# Reading the interface of a minibinder for beta-soluble NSF attachment protein

The target is beta-soluble NSF attachment protein from Sauria, possibly just one domain of it.

Target sequence: SANKCLLKVAGYAAQLEQYQKAVEIFEQVGTSTMDNPLLKHSAKDYFFKAALCHFLVDELNAKLALEKYEEMFPAFTDSRECKLLKKLLEAHEEQNCEAYTEAVKEFDSISRLDQWLTTMLLRIKKSIQGESEGDLK

Starting binder: NLKEELQFLIDKLIIEILIKIVRILKRILRRLRRAGNLSGPEILIIIILKIIIEILKEIARIVARRSARYQRREWERRKREREREQNQ

Modelled complex:
């Protein structure tokens, strides 16, 4: 369907570091699915992915996005994805790579991370160390 | 309704500006901490800068919540309109 094509585009956009484009699409699909009883469990994944893309732009973007998603979709607050995001934001602010990695491993132990998520989470972890793949000067 | 739409657009702009300002201030703070030789006045500047950053973050959070509430109400309004059109 159209949503499957949009999700592929969003995934590739994020891989190419076009995070704002990915955010727009993930948020669009998340908003369109959150009131559908058959699709609402998928909405949390789309907001999760959008939040990770926001995180890659800026930590504050991720915090603000999390507030928005909890307001738009109250069930998101109780999801494992939202709880992980909160732990990652706390670890990132404290520059605590060990806490970050521990949270990711705990999440992975219940629900295996695919390659896309692993890539995004690794990119965010690198920013704790003060390194940016595109900006070293 | 029109006043709320204008406020929403203004809120989005405010959020974008605050995010950029916070990013710049965090960069300045990082440079000050790495310079070394922290004297009393330099420590005071760092403390003040941290406070300013936290205030701006809280303002951004408040504005973002207001913006999100508007988006939720608009989404619900459009949903009701679709349902009424289907029940003709």
């Amino acid at each position: 369907s159209a949503n499957k094509c949009l999700l592929k585009v969003a995934g590739y956009a994020a891989q190419l570091e076009q995070y704002q484009k990915a955010v727009e699409i993930f948020e669009q699909v998340g908003t369109s699915t959150m009131d559908n009883p058959l699709l609402k469990h998928s909405a949390k994944d789309y907001f999760f992915k959008a939040a990770l893309c926001h995180f890659l732009v800026d930590e504050l973007n991720a915090k603000l996005a999390l507030e928005k998603y909890e307001e738009m979709f109250p069930a998101f607050t109780d999801s494992r994805e939202c709880k992980l995001l909160k732990k990652l934001l706390e670890a990132h602010e404290e520059q605590n790579c060990e806490a970050y990695t521990e949270a990711v491993k705990e999440f992975d132990s219940i629900s295996r991370l695919d390659q896309w998520l692993t890539t995004m989470l690794l990119r965010i972890k690198k920013s704790i160390q003060g390194e940016s793949e595109g900006d070293l000067k | 309704n029109l006043k709320e739409e204008l406020q929403f657009l203004i809120d989005k702009l405010i959020i974008e500006i605050l995010i950029k300002i916070v990013r710049i201030l965090k960069r300045i703070l990082r440079r000050l901490r790495r310079a070394g030789n922290l004297s009393g006045p330099e420590i005071l500047i760092i403390i003040i800068l941290k406070i300013i950053i936290e205030i701006l973050k809280e303002i951004a959070r408040i504005v973002a919540r207001r913006s999100a509430r508007y988006q939720r109400r608009e989404w619900e309004r459009r949903k009701r309109e679709r349902e009424r059109e289907q029940n003709q």

All structures and outcomes here are computed predictions, untested by experiment.

## Lys26His and Arg61Lys

Binder Lys26 forms a salt bridge with target Glu59, and binder Arg61 with target Glu67. Should we worry about swapping in Lys26His and Arg61Lys?

Prediction: No, modelled binding stays about the same. His26 has no steady contact, and Lys61 only grazes target Leu64 and Glu67, so neither bridge seems essential. The starting design remains our template, the best design so far.

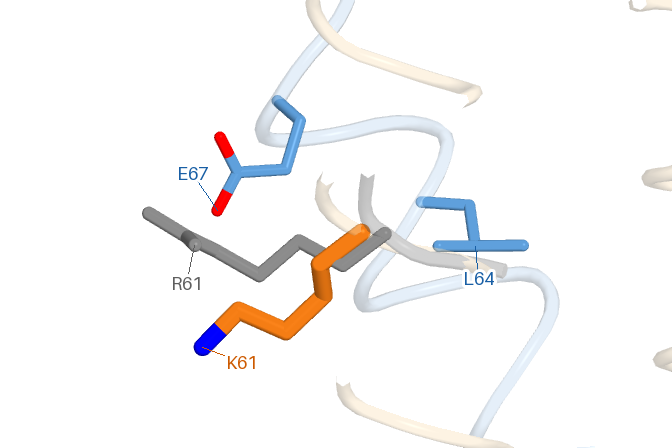
Arg61Lys beside target Leu64 and Glu67, with the old side chain gray, the new one orange and target residues blue. Only one of the repeated predictions is pictured each time, with dashes for its possible hydrogen bonds; a bond that most other predictions lack is treated as absent in the text.

## Ile45Ala

Ile45, in the binder's second helix, has no lasting target contact. Would Ile45Ala bind better or worse than the template?

Prediction: Neither; it is expected to bind about as well. Ala45 also stays off the interface, which probably explains the tolerance. The template stands.

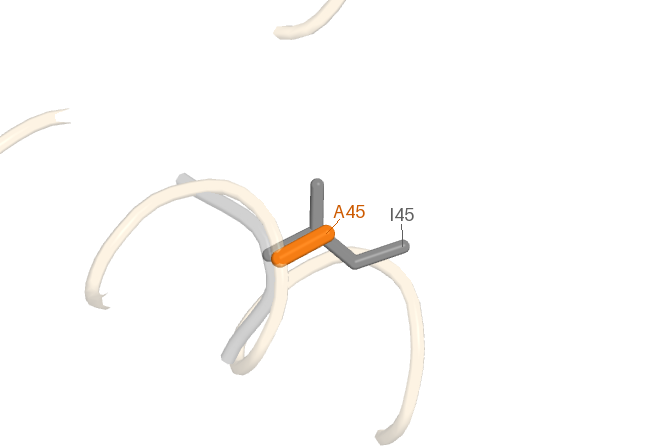
Ile45Ala, with no target residue close enough to draw.

## Ile19Leu and Ala68Glu

Binder Ile19, in the first helix, rests on target Leu60, Asn61 and Leu64. Binder Ala68 sits against target Lys68 and Glu71. If we make Ile19Leu and Ala68Glu, do we lose predicted affinity?

Prediction: Yes, it falls sharply, so the template stays. No reliable bound structure emerges. Glu68 may crowd a tight spot and repel target Glu71, though leucine's different branching could also matter.

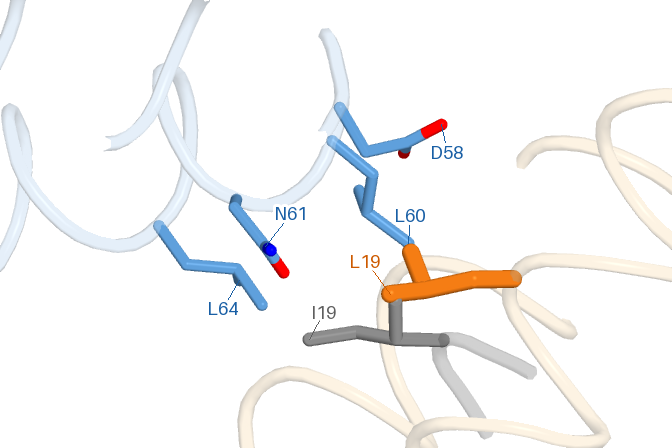
Ile19Leu among target Asp58, Leu60, Asn61 and Leu64.

## Arg69Leu

Binder Arg69 lies against target Glu71. Would you keep Arg69Leu or drop it?

Prediction: Drop it; modelled binding suffers. Leu69 still touches that glutamate, but farther along the binder, Trp75 loses its hydrogen bond to the target Thr31 backbone and Lys79 leaves target Asp35. A positive charge likely suits this acidic neighbor better.

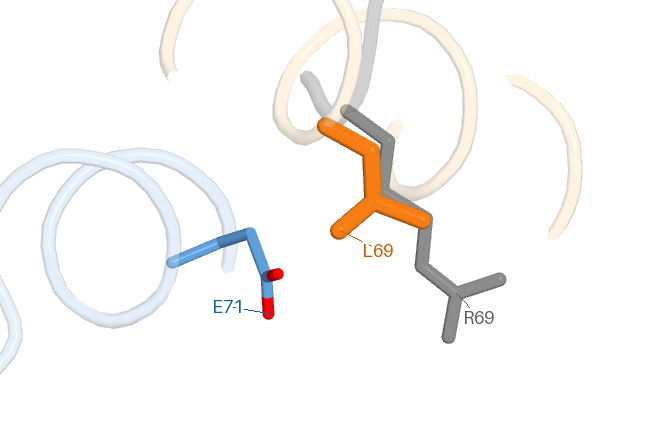
Arg69Leu next to target Glu71.

## Lys57Leu and Arg72Glu

Binder Lys57 leans on target Leu60 and bridges to Glu93, close to the like-charged Lys63. Binder Arg72 packs against target Met72 and hydrogen-bonds to its backbone. Might Lys57Leu with Arg72Glu wreck the interface?

Prediction: Yes, binding is expected to worsen greatly, and we discard the mutant. It has no dependable pose. Leucine cannot form a salt bridge and glutamate cannot donate arginine's hydrogen bond, so either swap could be responsible.

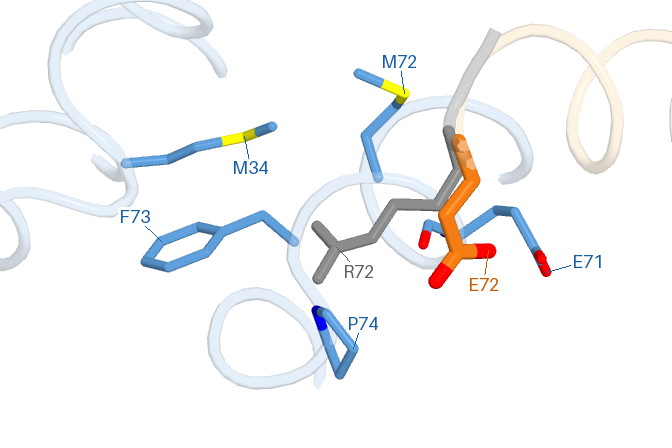
Arg72Glu laid onto the template's pose, near target Met34, Glu71, Met72, Phe73 and Pro74.

## Glu54Trp and Lys57Leu

Binder Glu54 sits near a like charge, target Glu93, the partner of binder Lys57. Does Glu54Trp with Lys57Leu bind better or worse?

Prediction: Worse than the template, which we retain. Trp54 finds no steady partner, and Leu57 just brushes target Leu60 and Lys63. Binder Lys26 and Arg69 gain salt bridges, but Ala64, Arg72 and Lys79 lose packing. Relieving the repulsion apparently cannot offset these losses.

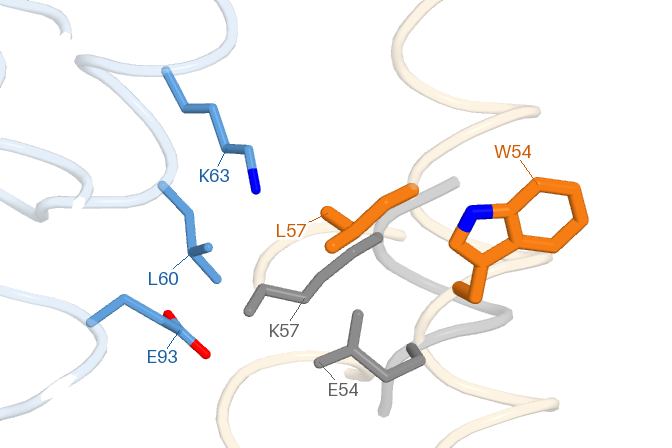
Lys57Leu and Glu54Trp with target Leu60, Lys63 and Glu93.

## Lys57Arg and Ala60Val

Binder Lys57 touches target Leu60 and Glu93, while binder Ala60 nestles against target Leu64. Do Lys57Arg and Ala60Val cost predicted affinity?

Prediction: Yes, a great deal, so the template holds. The binder cannot be placed with confidence. Arginine preserves the charge, which makes crowding by valine a plausible but unproven cause.

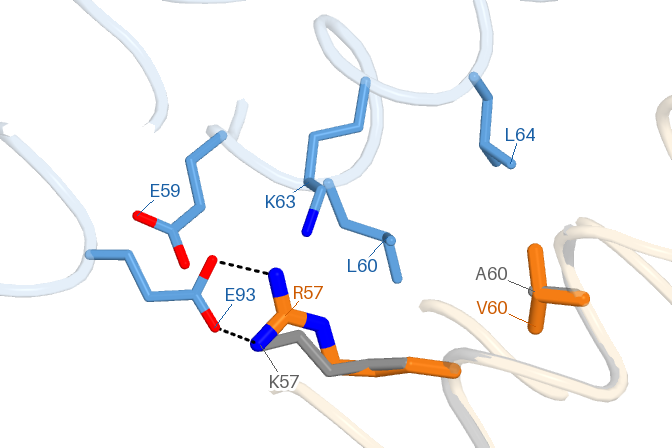
Lys57Arg and Ala60Val near target Glu59, Leu60, Lys63, Leu64 and Glu93.

## Ser67Val and Ala68Gly

Binder Ser67 has no stable contact, and its neighbor Ala68 meets target Lys68 and Glu71. Keep or drop Ser67Val with Ala68Gly?

Prediction: Keep it; computed binding improves, making this the new template. Val67 packs against target Lys68, while Gly68 makes only glancing contacts. Binder Arg65, Gln71 and Arg72 gain packing on target Glu71, Met72 and Pro74, respectively. Glycine may let the helix settle closer while valine adds nonpolar contact, but their contributions cannot be separated.

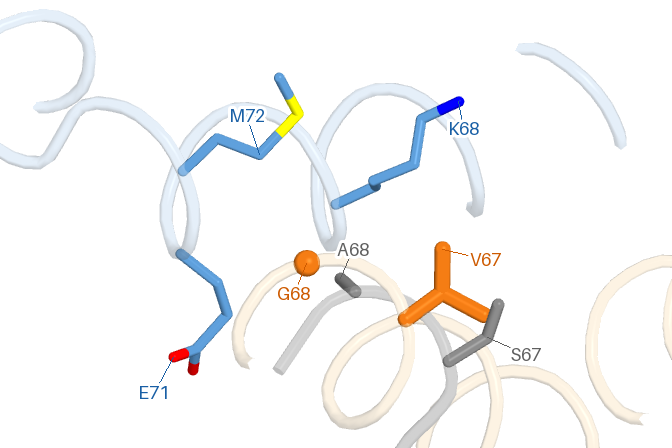
Ala68Gly and Ser67Val facing target Lys68, Glu71 and Met72.

## Arg23Tyr and Ala64Gly

Binder Arg23 pairs with target Asp58, and binder Ala64 presses on target Leu64. Are Arg23Tyr and Ala64Gly cause for concern?

Prediction: Yes, modelled binding deteriorates badly, and both are left behind. No trustworthy complex appears. Tyrosine gives up the charge pair, while glycine removes a packing methyl group and can loosen a helix; either might hurt.

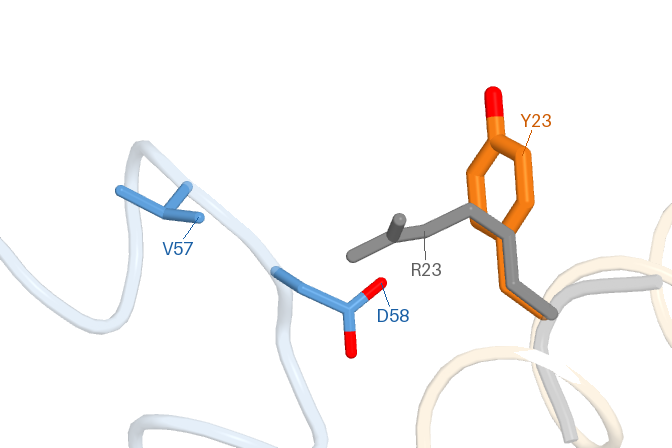
Arg23Tyr beside target Val57 and Asp58.

## Ile19Val and Ile43Leu

Binder Ile19 contacts target Leu60, Asn61 and Leu64, whereas binder Ile43 has no steady partner. Would Ile19Val with Ile43Leu bind better or worse?

Prediction: Better, and it becomes the template. Val19 rests on target Asp58 and Leu60, and Leu43 stays off the interface. Binder Arg65 switches its salt bridge from target Glu67 to Glu71, and binder Lys57 loses its bridge. Valine's smaller branched shape may fit better, but the contacts offer no clear explanation.

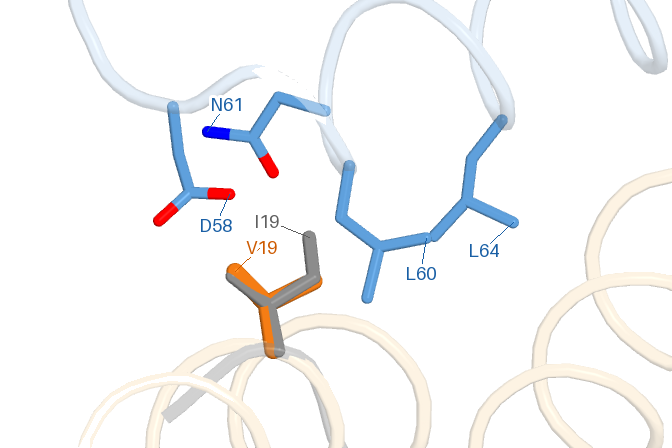
Ile19Val among target Asp58, Leu60, Asn61 and Leu64.

## Arg34Val and Arg72Gln

Binder Arg34 skims target Gly134, and binder Arg72 hydrogen-bonds to the backbone of target Met72. If we make Arg34Val and Arg72Gln, does predicted affinity fall?

Prediction: Yes, it does, so the template is unchanged. Val34 has no steady contact. Gln72 keeps the packing but loses the hydrogen bond, the likelier cause given how little Arg34 touches.

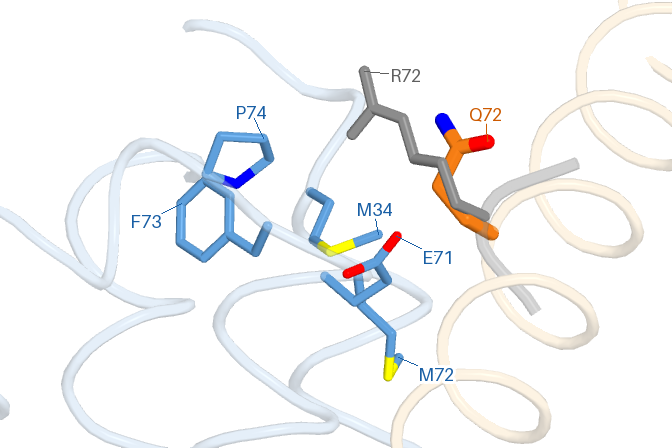
Arg72Gln near target Met34, Glu71, Met72, Phe73 and Pro74.

## Arg65Tyr and Trp75Val

Binder Arg65 lies along target Glu67 and Glu71, bridging to the latter. Binder Trp75 covers target Met34 and Asp35. Would you keep Arg65Tyr with Trp75Val?

Prediction: Drop it; expected binding is far worse. Both new residues touch the same neighbors, and a few contacts appear elsewhere. However, tyrosine lacks the charge and valine offers much less surface, so contact quality probably suffers.

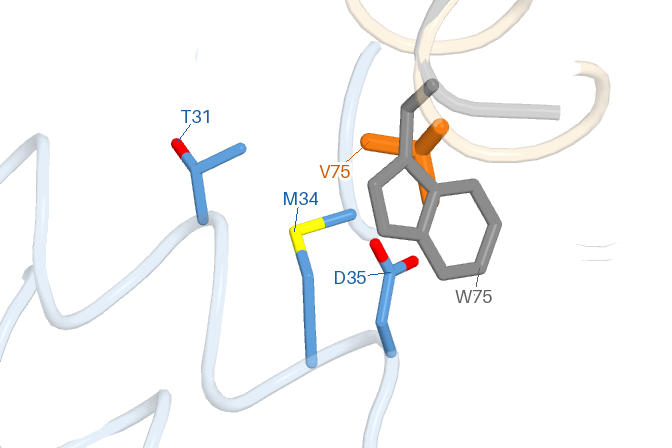
Trp75Val with target Thr31, Met34 and Asp35.

## Ile15Val and Val22Phe

Binder Ile15 lightly touches target Leu64, and binder Val22 packs against target Leu60. Should Ile15Val with Val22Phe worry us?

Prediction: Yes, computed binding weakens severely, so we pass. Val15 keeps the light touch. Phe22 spreads over target Glu59 and Leu60, and binder Lys57 loses its hold on that leucine. The ring may be too bulky here, despite two salt bridges gained elsewhere.

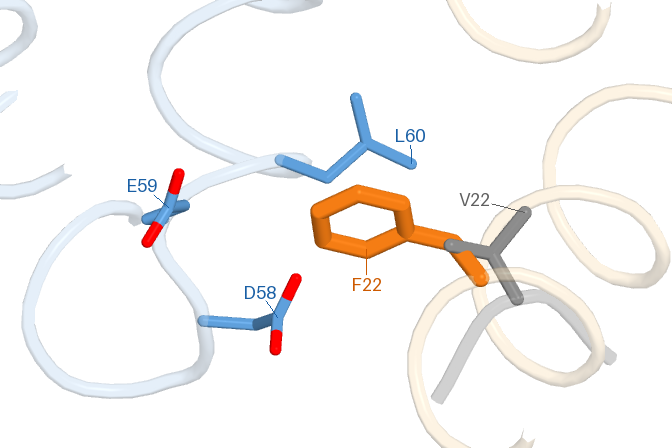
Val22Phe against target Asp58, Glu59 and Leu60.

## Val67Phe

Binder Val67 sits on target Lys68. Is Val67Phe a better or worse binder?

Prediction: Worse than the template, so valine stays. Phe67 meets the same lysine, and binder Arg65 regains its bridge to target Glu67. The contacts don't explain the loss, though a compact side chain may simply fit better.

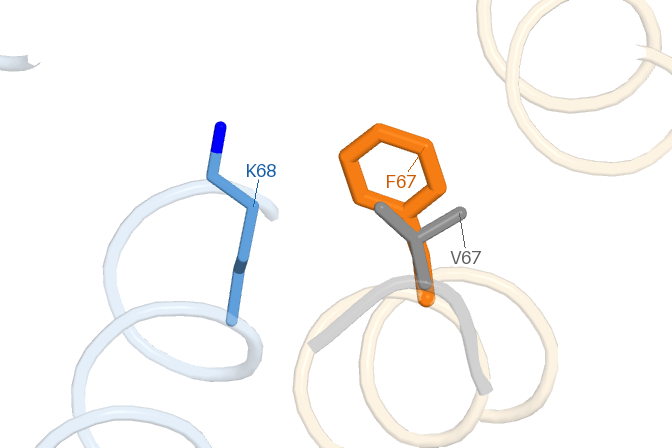
Val67Phe beside target Lys68.

## Arg34Leu

Binder Arg34 makes only marginal contact with target Gly134. Do we lose predicted affinity with Arg34Leu?

Prediction: No, it is roughly maintained, and the template stays. Leu34 has no lasting contact, while salt bridges reshuffle elsewhere. This tolerance further implicates Arg72Gln in the earlier Arg34Val mutant.

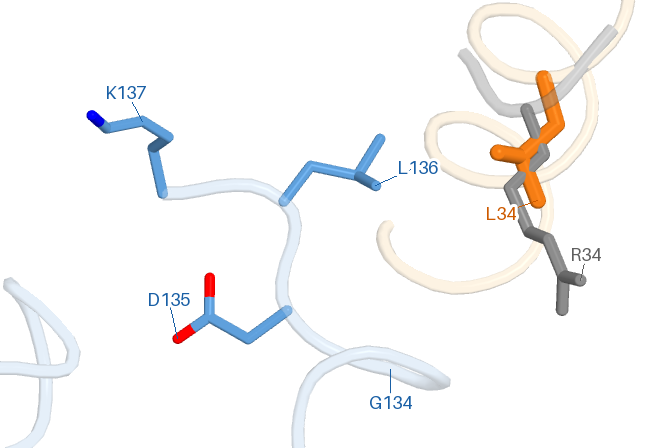
Arg34Leu near target Gly134, Asp135, Leu136 and Lys137.

## Arg61Val

Binder Arg61 both packs against and forms a salt bridge with target Glu67. Keep Arg61Val or drop it?

Prediction: Keep it; modelled binding improves, giving a new template. Val61 retains the packing, and binder Arg65 takes over the bridge, leaving its pairing with target Glu71. Binder Lys57 moves away from target Lys63 and rejoins Glu93. Compact packing may matter more than charge at position 61, consistent with Lys61 losing the bridge at no apparent cost.

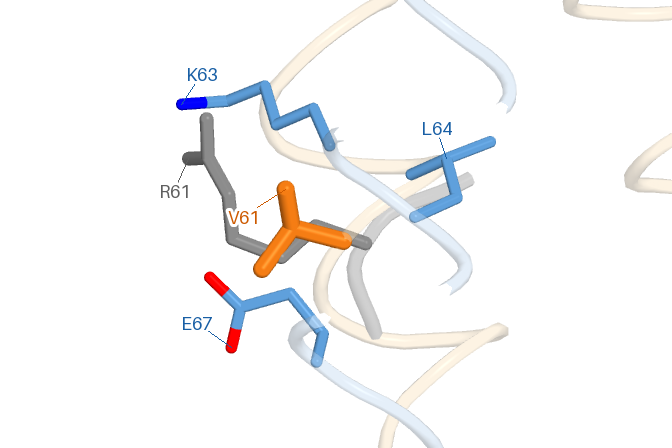
Arg61Val beside target Lys63, Leu64 and Glu67.

## Gln71Met and Glu76Asp

Binder Gln71 rests on target Met72, and binder Glu76 has no steady contact. Could Gln71Met with Glu76Asp spoil things?

Prediction: No, binding looks essentially unchanged, and we stay with the template. Met71 also reaches target Lys68, and binder Arg72 gains a bridge to target Asp35. But Asp76 approaches that same aspartate, so repulsion may cancel the gains.

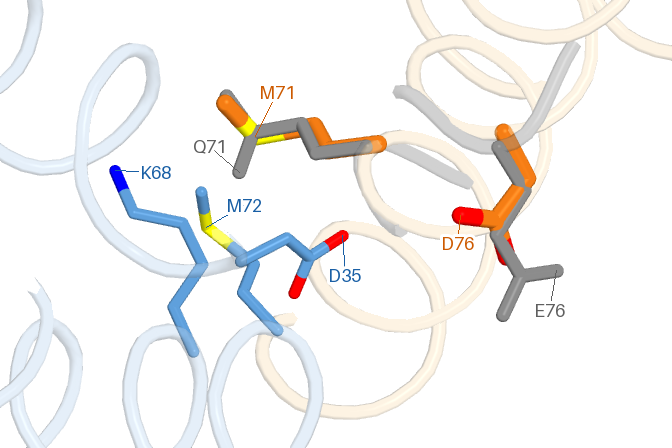
Gln71Met and Glu76Asp with target Asp35, Lys68 and Met72.

## Arg23Leu and Arg30His

Binder Arg23 bridges to target Asp58. Binder Arg30 bridges to target Asp135 and touches Ser132. Would Arg23Leu with Arg30His bind better or worse?

Prediction: Worse, so neither carries forward. Leu23 hardly reaches target Asp58, while His30 hydrogen-bonds to the target Gly134 backbone and packs against Leu136. Those contacts apparently cannot replace two salt bridges.

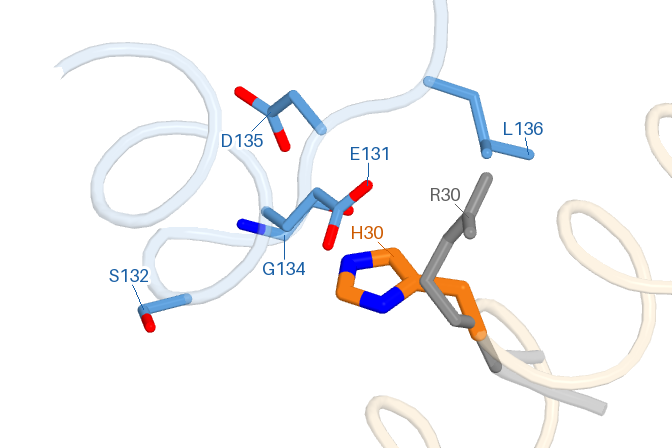
Arg30His near target Glu131, Ser132, Gly134, Asp135 and Leu136.

## What the predictions favor

The best design carries Ile19Val, Ile43Leu, Arg61Val, Ser67Val and Ala68Gly. It has a confidently modelled interface and is predicted to bind far better than the start.

Final binder: NLKEELQFLIDKLIIEILVKIVRILKRILRRLRRAGNLSGPELLIIIILKIIIEILKEIAVIVARRVGRYQRREWERRKREREREQNQ

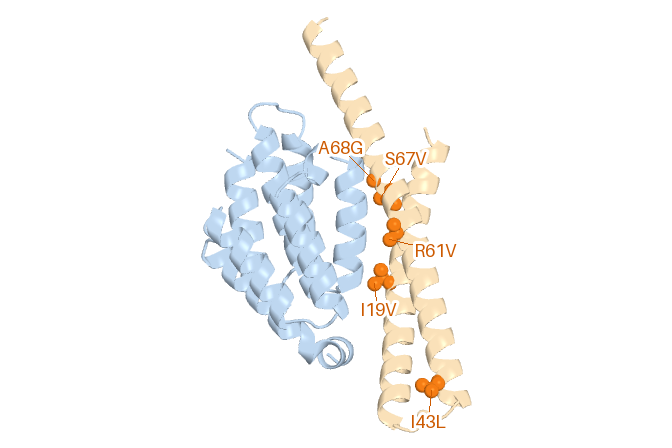
The final complex, with the target pale blue, the binder pale orange and side chains that differ from the start as orange spheres.

The predictions favor compact side chains against the target's helical face: binder Val19, Val22, Ala60 and Ala64 over target Leu60 and Leu64, Val61 on target Glu67, and Val67 on target Lys68, with glycine next door at binder position 68.

Around that core, they favor positive charges facing target acids: Arg23 for Asp58, Arg30 for Asp135, Lys57 for Glu93, Arg65 for Glu67 and Arg69 for Glu71. Farther along, binder Arg72 hydrogen-bonds to the target Met72 backbone, and binder Trp75 supplies broad contact with target Met34 and Asp35. Binder positions 34 and 45 appear forgiving.

Much of this evidence comes from paired swaps, and only Arg61Val improves predicted binding as a lone change. With that caution, avoid bulk at binder positions 22, 60 and 67, acids at 68 and 72, shrinking Trp75, and stripping charge from the surrounding arginines and Lys57.